# Substitutions in a minibinder against the GALNT9 lectin domain

The surface covered by this binder was made largely of loops, with a few strand residues among them, on the ricin B-type lectin domain of human polypeptide N-acetylgalactosaminyltransferase 9 (GALNT9). It offered aromatic rings and a methionine for packing, along with charged side chains and backbone groups for polar contacts. All structures and binding effects described here were computed, not measured.

Target sequence: TYGEVRNSKASAYCLDQGAEDGDRAILYPCHGMSSQLVRYSADGLLQLGPLGSTAFLPDSKCLVDDGTGRMPTLKKCEDVARPTQRLWDFTQSGPIVSRATGRCLEVEMSKDANFGLRLVVQRCSGQKWMIRNWIKH

Starting binder, 74 residues: PDDDFLRRLLRERFAPDASDAEAEEFVRYFQAAYAHFRRHGAAQFPLILNPESPDFLRFFENQYENFRLLRAQQ

Predicted starting complex, target first:
Amino acid sequence: TYGEVRNSKASAYCLDQGAEDGDRAILYPCHGMSSQLVRYSADGLLQLGPLGSTAFLPDSKCLVDDGTGRMPTLKKCEDVARPTQRLWDFTQSGPIVSRATGRCLEVEMSKDANFGLRLVVQRCSGQKWMIRNWIKH
Amino acid sequence: PDDDFLRRLLRERFAPDASDAEAEEFVRYFQAAYAHFRRHGAAQFPLILNPESPDFLRFFENQYENFRLLRAQQ
Repeated sequence: TYGEVRNSKASAYCLDQGAEDGDRAILYPCHGMSSQLVRYSADGLLQLGPLGSTAFLPDSKCLVDDGTGRMPTLKKCEDVARPTQRLWDFTQSGPIVSRATGRCLEVEMSKDANFGLRLVVQRCSGQKWMIRNWIKH
Repeated sequence: PDDDFLRRLLRERFAPDASDAEAEEFVRYFQAAYAHFRRHGAAQFPLILNPESPDFLRFFENQYENFRLLRAQQ
């Protein structure tokens, strides 16, 4: 499944890879460019990066919960030490749950964050996410 | 792209039935979003600067979708 990943509490904002060589996923106003094109794979990966080519090319990045921080990171999928750290349970209109820790990907409101919104991995509070299909021109 | 260009693009491709007030409100919304994106994201996506590019058209459509979503939440 490919598309924009939006949280119901911040529906004009998308999961975004950030800087091309960066190591943190962010929330950014949705804009339709490929930095916001996300794949949720049958295996449970959430992948960001250049997705104009198919699937798991070496430069694709996976969303990672390393268990220690509050913020998810991006790493090449092959570089993740423990496979569950890159695996997520996600159903449309439901939570995105880390298989590594059982915590959820969520949006935190914070005055100090860009646009007042911070992407976190935390104890699940019931936030819901959607992947919206990518409309090509 | 100037405001007249944006109004025509909106009506021709995306919202032929938009009222004058809605079109003006959207154009202001779009100009702010485009200016912000040009400062922060356009280096990664330089074709956004060309109003005829597929990147610009996708950005434009996405902003109209966001605009409608935000208005519906009011």

On binder helix 2, H36 and F37 lay against target Y28 and reached target F115 and H31, respectively. Binder loop residues F45 and I48 joined D55 and R58 of helix 3 around target M33. Helix 3 then ran past target H31 and C30 toward R6, A12 and S11.

Each variant was built on, and compared with, the best design so far, called the reference. Substitutions always refer to the binder.

## R58L

R58 in helix 3 rested against target G32 and M33. Replacing it with leucine was predicted to be harmful. The variant could not be placed reliably on the target, so any advantage of arginine's longer reach remained conjecture. R58 stayed.

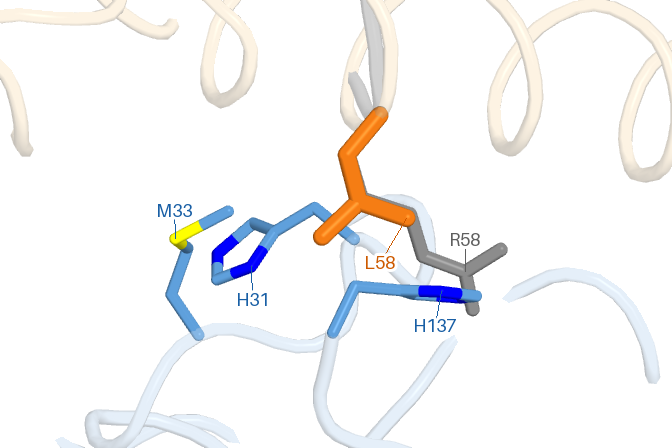
R58L near target H31, M33 and H137, with the old binder overlaid on the new pose (old side chain gray, new one orange, target residues blue). These views use one predicted model apiece and draw its polar contacts as dashes; a bond that most other predictions lack is treated as absent in the text.

## G41R + L69M

G41 in helix 2 had no consistent partner, and L69 in helix 3 grazed target R6, S11 and R132. Predicted binding was slightly stronger, and this variant became the reference. R41 formed a salt bridge with target D16, lay against Y28 and hydrogen-bonded to S35, while binder Q44 gained a bond to the target G18 backbone. M69 remained peripheral, so arginine was the likelier contributor, although neither substitution was tested alone.

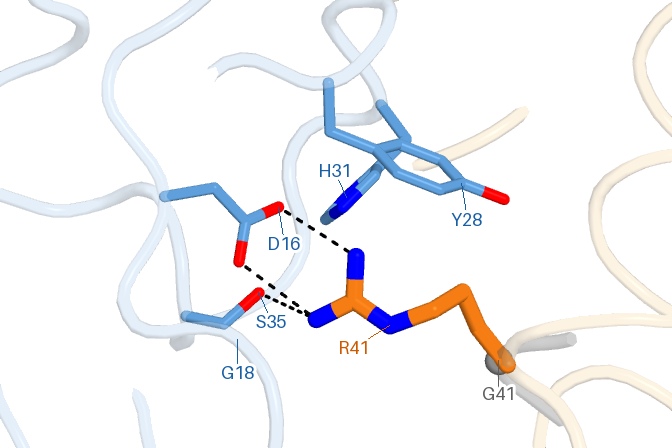
G41R with target D16, G18, Y28, H31 and S35.

## Q73I

Near the end of helix 3, Q73 hydrogen-bonded to target S11. Isoleucine was expected to enhance affinity slightly and was carried forward. It gave up that bond and found no lasting replacement, so the contacts did not explain the gain.

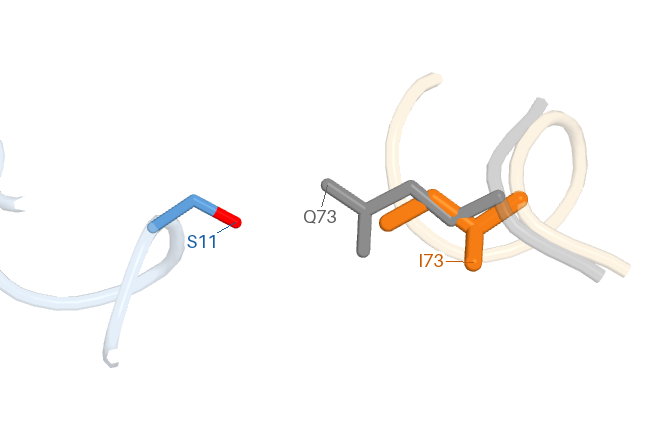
Q73I beside target S11.

## H36D + E65D

H36 hydrogen-bonded to target Y28 and nestled against both Y28 and F115; E65 formed a salt bridge with target R132. The two aspartates weakened predicted binding and were dropped. D65 kept the bridge, but D36 disengaged, and binder R41 lost a bond it had been making to the target G18 backbone. Lost aromatic packing may have contributed.

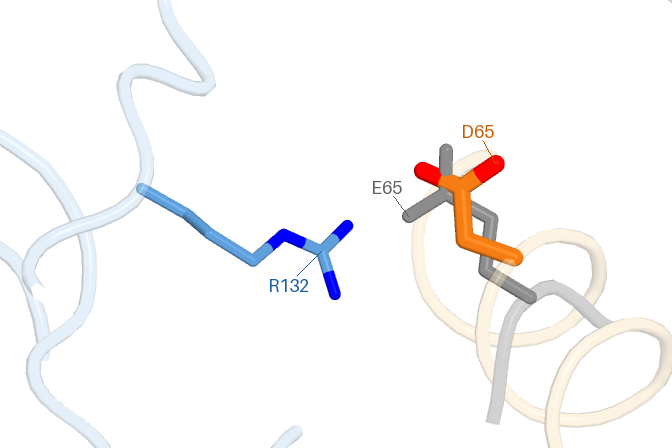
E65D beside target R132.

## H40N

H40 in helix 2 only brushed target Y28. Asparagine was predicted to be harmless but offered no gain, so the reference stood. N40 was equally marginal. Binder H36 lost its contacts with target Y28, suggesting that these were not indispensable.

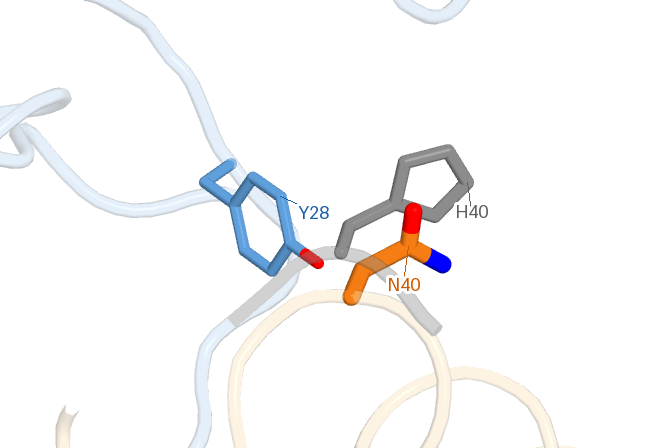
H40N beside target Y28.

## Q44Y

Q44 in helix 2 hydrogen-bonded to the target G18 backbone. With tyrosine there, predicted binding was essentially unchanged, and Q44 was retained. Y44 and binder F45 reached target L51, while binder R41 lost its bonds to target G18 and S35. New packing may have offset lost polar contacts.

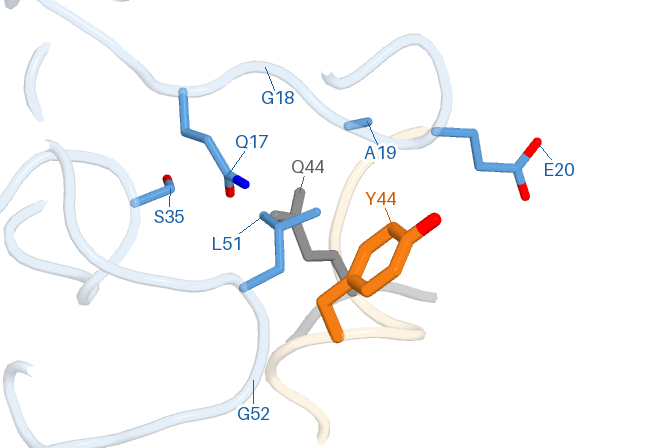
Q44Y among target G18, A19, E20, S35, L51 and G52.

## H36D + D55S + F59Y

H36 contacted target Y28 and F115, while D55 and F59 in helix 3 lay against target M33 and H31, respectively. The combination was expected to leave affinity about the same and was not adopted. D36 and S55 kept only faint contacts, Y59 stayed on target H31, and helix 3 gained packing against target I135. Losing the H36 ring was thus tolerable here, perhaps through compensation elsewhere.

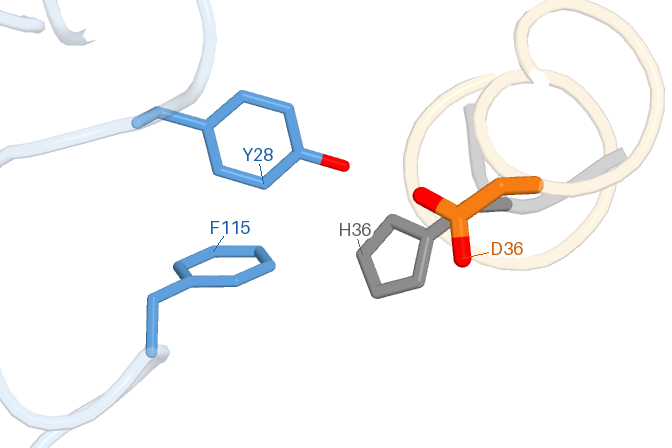
H36D with target Y28 and F115.

## A18L + R41P + Q44Y

Binder loop residue A18 had no regular partner. R41 engaged target D16, G18, Y28 and S35, and Q44 also bonded to target G18. Predicted binding was far weaker, and the variant was discarded. No dependable arrangement emerged. Since Q44Y alone had been neutral, suspicion fell on proline, which removed arginine's charge and could distort helix 2, though A18L was not ruled out.

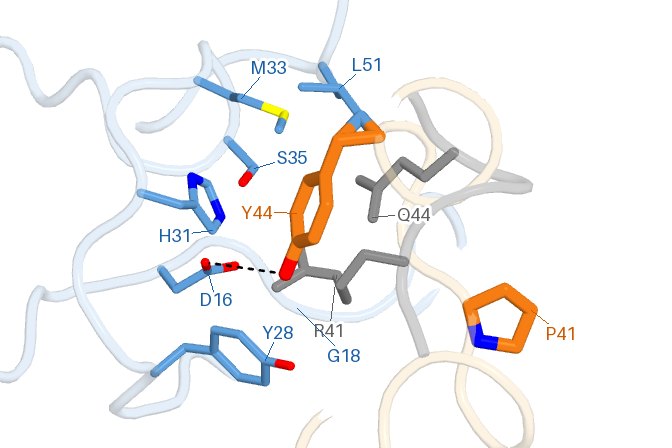
Q44Y and R41P with target D16, G18, Y28, S35 and L51.

## F37I

In the reference, F37 of helix 2 pressed against target H31 and M33. Isoleucine was predicted to be very harmful, and phenylalanine stayed. The variant's position on the target was uncertain. A shorter, β-branched side chain probably could not replace the broad ring, despite being hydrophobic too.

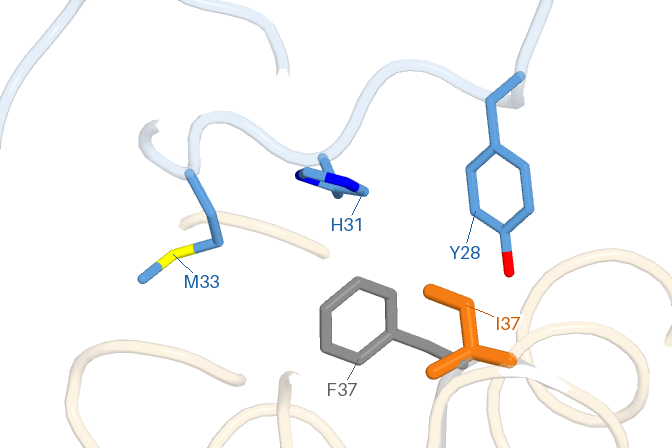
F37I with target Y28, H31 and M33.

## N66E

N66 in helix 3 hydrogen-bonded to target R6 and the C30 backbone. Glutamate made little difference to predicted binding and was not kept. It formed a salt bridge with target R6 but lost the backbone bond and approached the negatively charged target E4. These effects plausibly cancelled, a reminder to inspect every neighbor of a new charge.

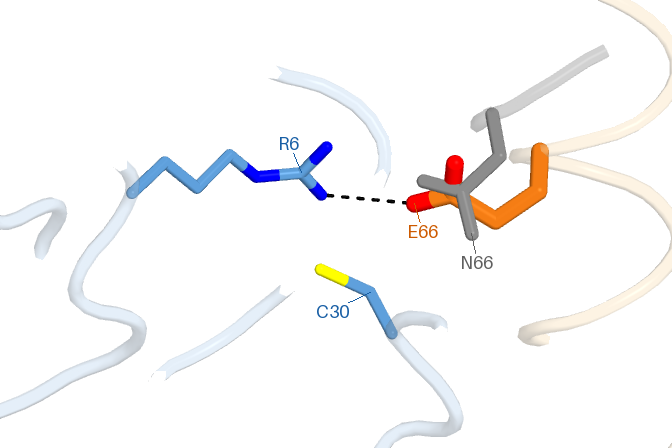
N66E with target R6 and C30.

## A18V + I73Q

Neither binder A18 nor I73 touched the target consistently. Changing both was predicted to be harmless, without benefit, and the reference stood. Q73 recovered its bond to target S11 and binder R58 bonded to the target W134 backbone. Losses between binder R41 and target G18, and binder I48 and target M33, may have balanced these gains.

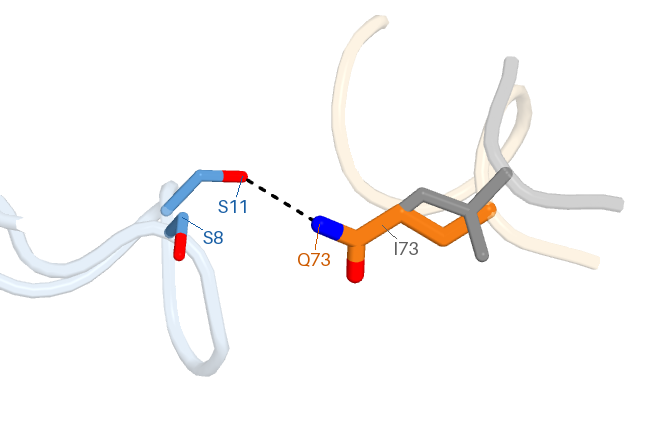
I73Q near target S8 and S11, with the old binder overlaid on the new pose.

## Q44I + R58N + N62Y

Q44 bonded to target G18, and R58 lay along target G32, M33, W134 and K136. N62 in helix 3 covered target C30 through G32, bonding to target E4 and the H31 backbone. Predicted affinity hardly moved, so none was adopted. I44 met target A19 and L51, N58 bonded to the target H31 backbone, and Y62 kept the bond to target E4 while reaching I135. Binder E65 lost its salt bridge, so the result looked like an even trade.

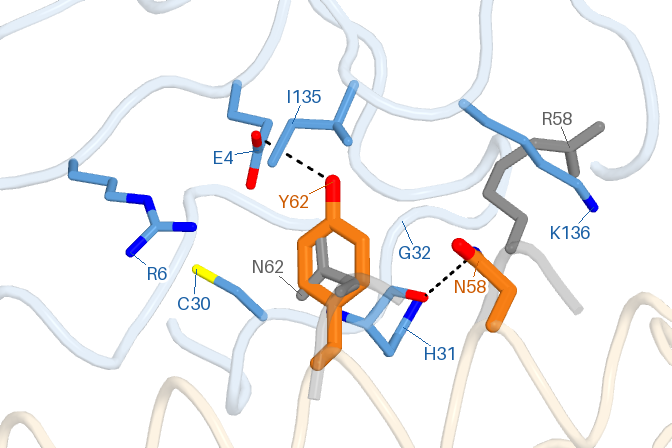
N62Y and R58N with target E4, C30, H31, G32, I135 and K136.

## Q44E + P46A + L70E

Q44 bonded to the target G18 backbone, loop residue P46 had no persistent contact, and L70 in helix 3 skimmed target A12. Together the substitutions were expected to reduce affinity, and they were rejected. The modelled complex was too uncertain to interpret. Added negative charge or a loop loosened by losing proline could have been responsible.

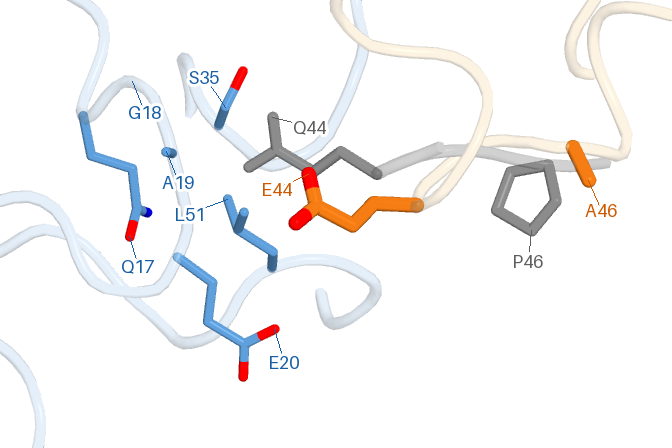
Q44E and P46A with target Q17, G18, A19, E20, S35 and L51.

## D55P + F59Y + N62V

Along helix 3, D55 touched target M33, F59 touched target H31, and N62 bonded to target E4 and H31 while covering C30 through G32. This set was predicted to be helpful and became the reference. P55 and Y59 kept their predecessors' partners, and V62 sat against target C30 and H31 without the hydrogen bonds. Proline may have steadied the start of the helix, and valine may have been easier to bury than an amide, but no substitution could be credited alone.

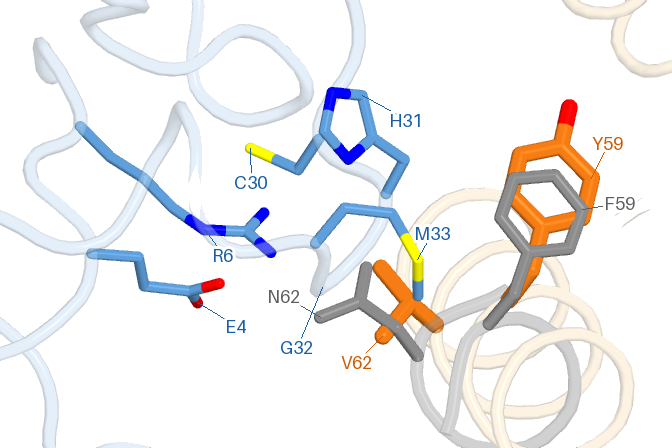
N62V and F59Y with target E4, C30, H31, G32 and M33.

## F45Y + P55N

Loop residue F45 lay against target M33 and S35, and P55 also met M33. Predicted binding was weaker with the pair, which was set aside. Both new residues still touched target M33, and Y45 hydrogen-bonded to target S35, while binder H36 lost its bond to target Y28. Perhaps the new bonds did not repay the cost of stripping water from a hydroxyl, or proline's rigidity was missed.

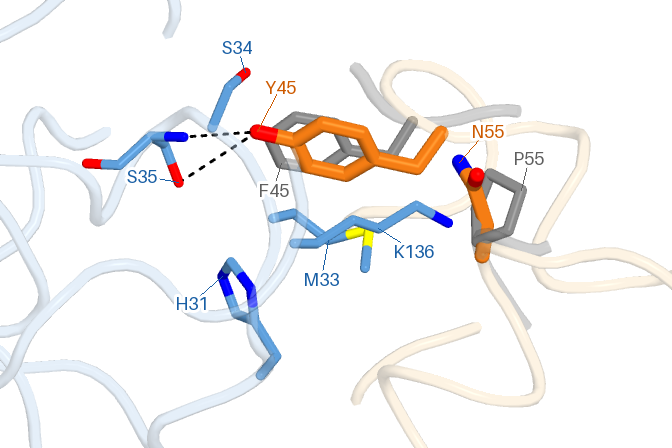
F45Y and P55N with target H31, M33, S34, S35 and K136.

## Q63M

Q63 in helix 3 hydrogen-bonded to the target C30 backbone. Methionine was predicted to be neutral and was not retained. It only grazed target C30, but binder F37 and I48 gained contact with target M33, possibly making up for the bond.

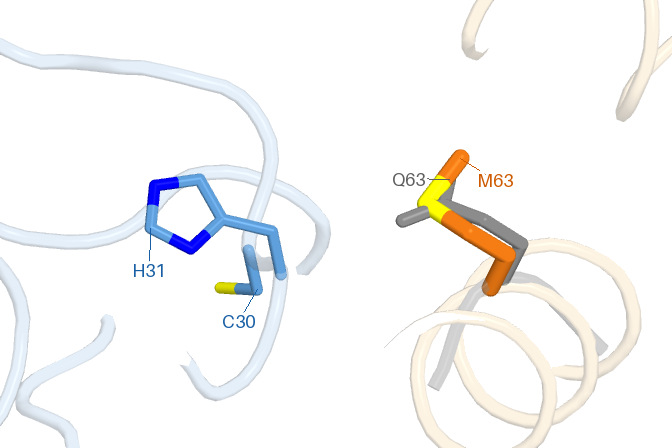
Q63M with target C30 and H31.

## H40F

H40 made glancing contact with target Y28. Phenylalanine left predicted binding much as it was, so histidine remained. Like asparagine earlier, F40 scarcely reached that tyrosine, suggesting that this position contributed little.

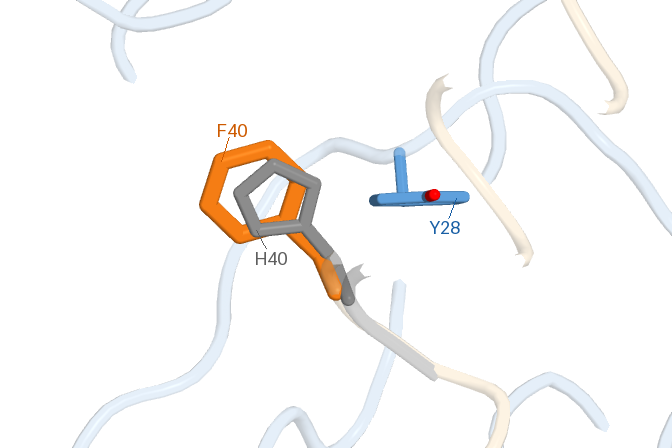
H40F beside target Y28.

## P55D + V62N + M69L

P55 contacted target M33, V62 covered target C30 and H31, and M69 by now rested on target S11. Restoring their starting residues was expected to reduce affinity, and the reference was kept. D55 still met target M33, but N62 touched only target H31, and L69 made just fleeting contacts. Because Y59 remained, the result implied that the advantage depended on at least one of P55, V62 and M69.

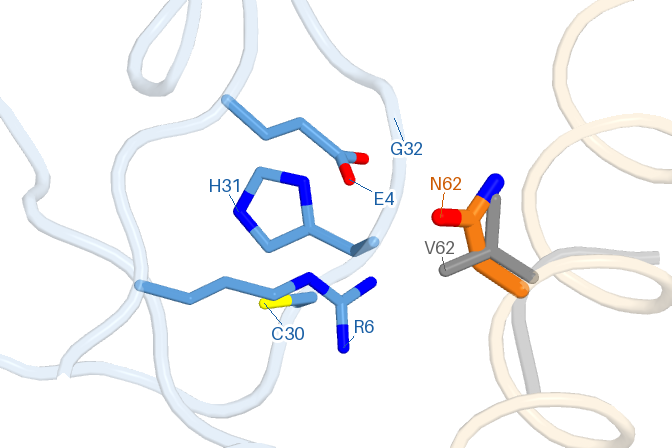
V62N with target E4, R6, C30, H31 and G32.

## I73Q

I73 lightly touched target S11. With glutamine restored, predicted binding was stronger, and the variant became the reference. Q73 again hydrogen-bonded to target S11. That bond had brought no evident advantage earlier, so its value probably depended on the rest of helix 3, which had since changed.

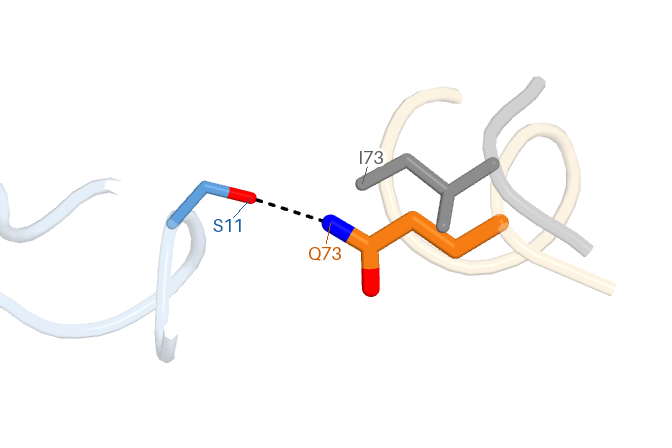
I73Q beside target S11.

## The resulting design

The best design carried G41R + D55P + F59Y + N62V + L69M. Its predicted binding was far stronger than that of the starting binder, with moderate confidence in the modelled interface.

Final sequence: PDDDFLRRLLRERFAPDASDAEAEEFVRYFQAAYAHFRRHRAAQFPLILNPESPPFLRYFEVQYENFRMLRAQQ

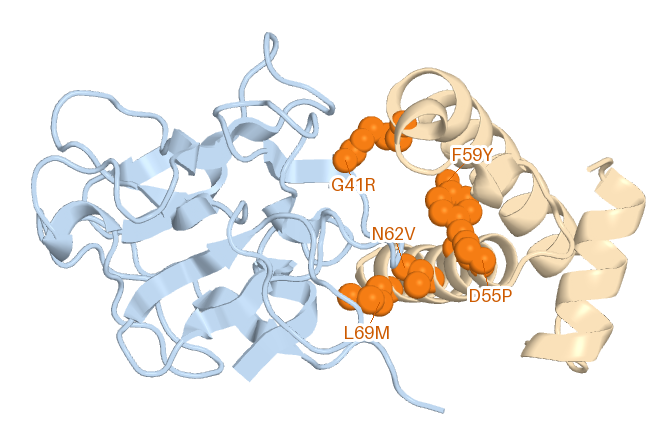
The whole final complex, with the target pale blue, the binder pale orange and side chains that differ from the start as orange spheres.

## What the predictions favored

On helix 2, the predictions favored an aromatic ring at binder position 37, against target Y28 and H31, and arginine at 41, reaching target D16 and S35. Histidine at 36 added packing on target Y28 and F115, though it was replaceable in one combination. Target M33 was best surrounded by binder F45, I48, P55 and the long side chain of R58.

Along helix 3, the favored combination placed an aromatic residue at 59 and a compact nonpolar one at 62 over the target C30 and H31 segment. Farther along, polar partners predominated: binder Q63 and N66 for the target C30 backbone, E65 for target R132 and, in the final setting, Q73 for target S11, beside binder M69. Binder positions 40, 44, 63 and 66 accepted single substitutions without predicted gain.

The predictions argued most directly against isoleucine at 37 and leucine at 58. They also disfavored combinations that put proline at 41, acids at both 44 and 70, aspartates at both 36 and 65, or tyrosine at 45 with asparagine at 55. An added hydrogen bond or salt bridge did not by itself ensure stronger predicted binding.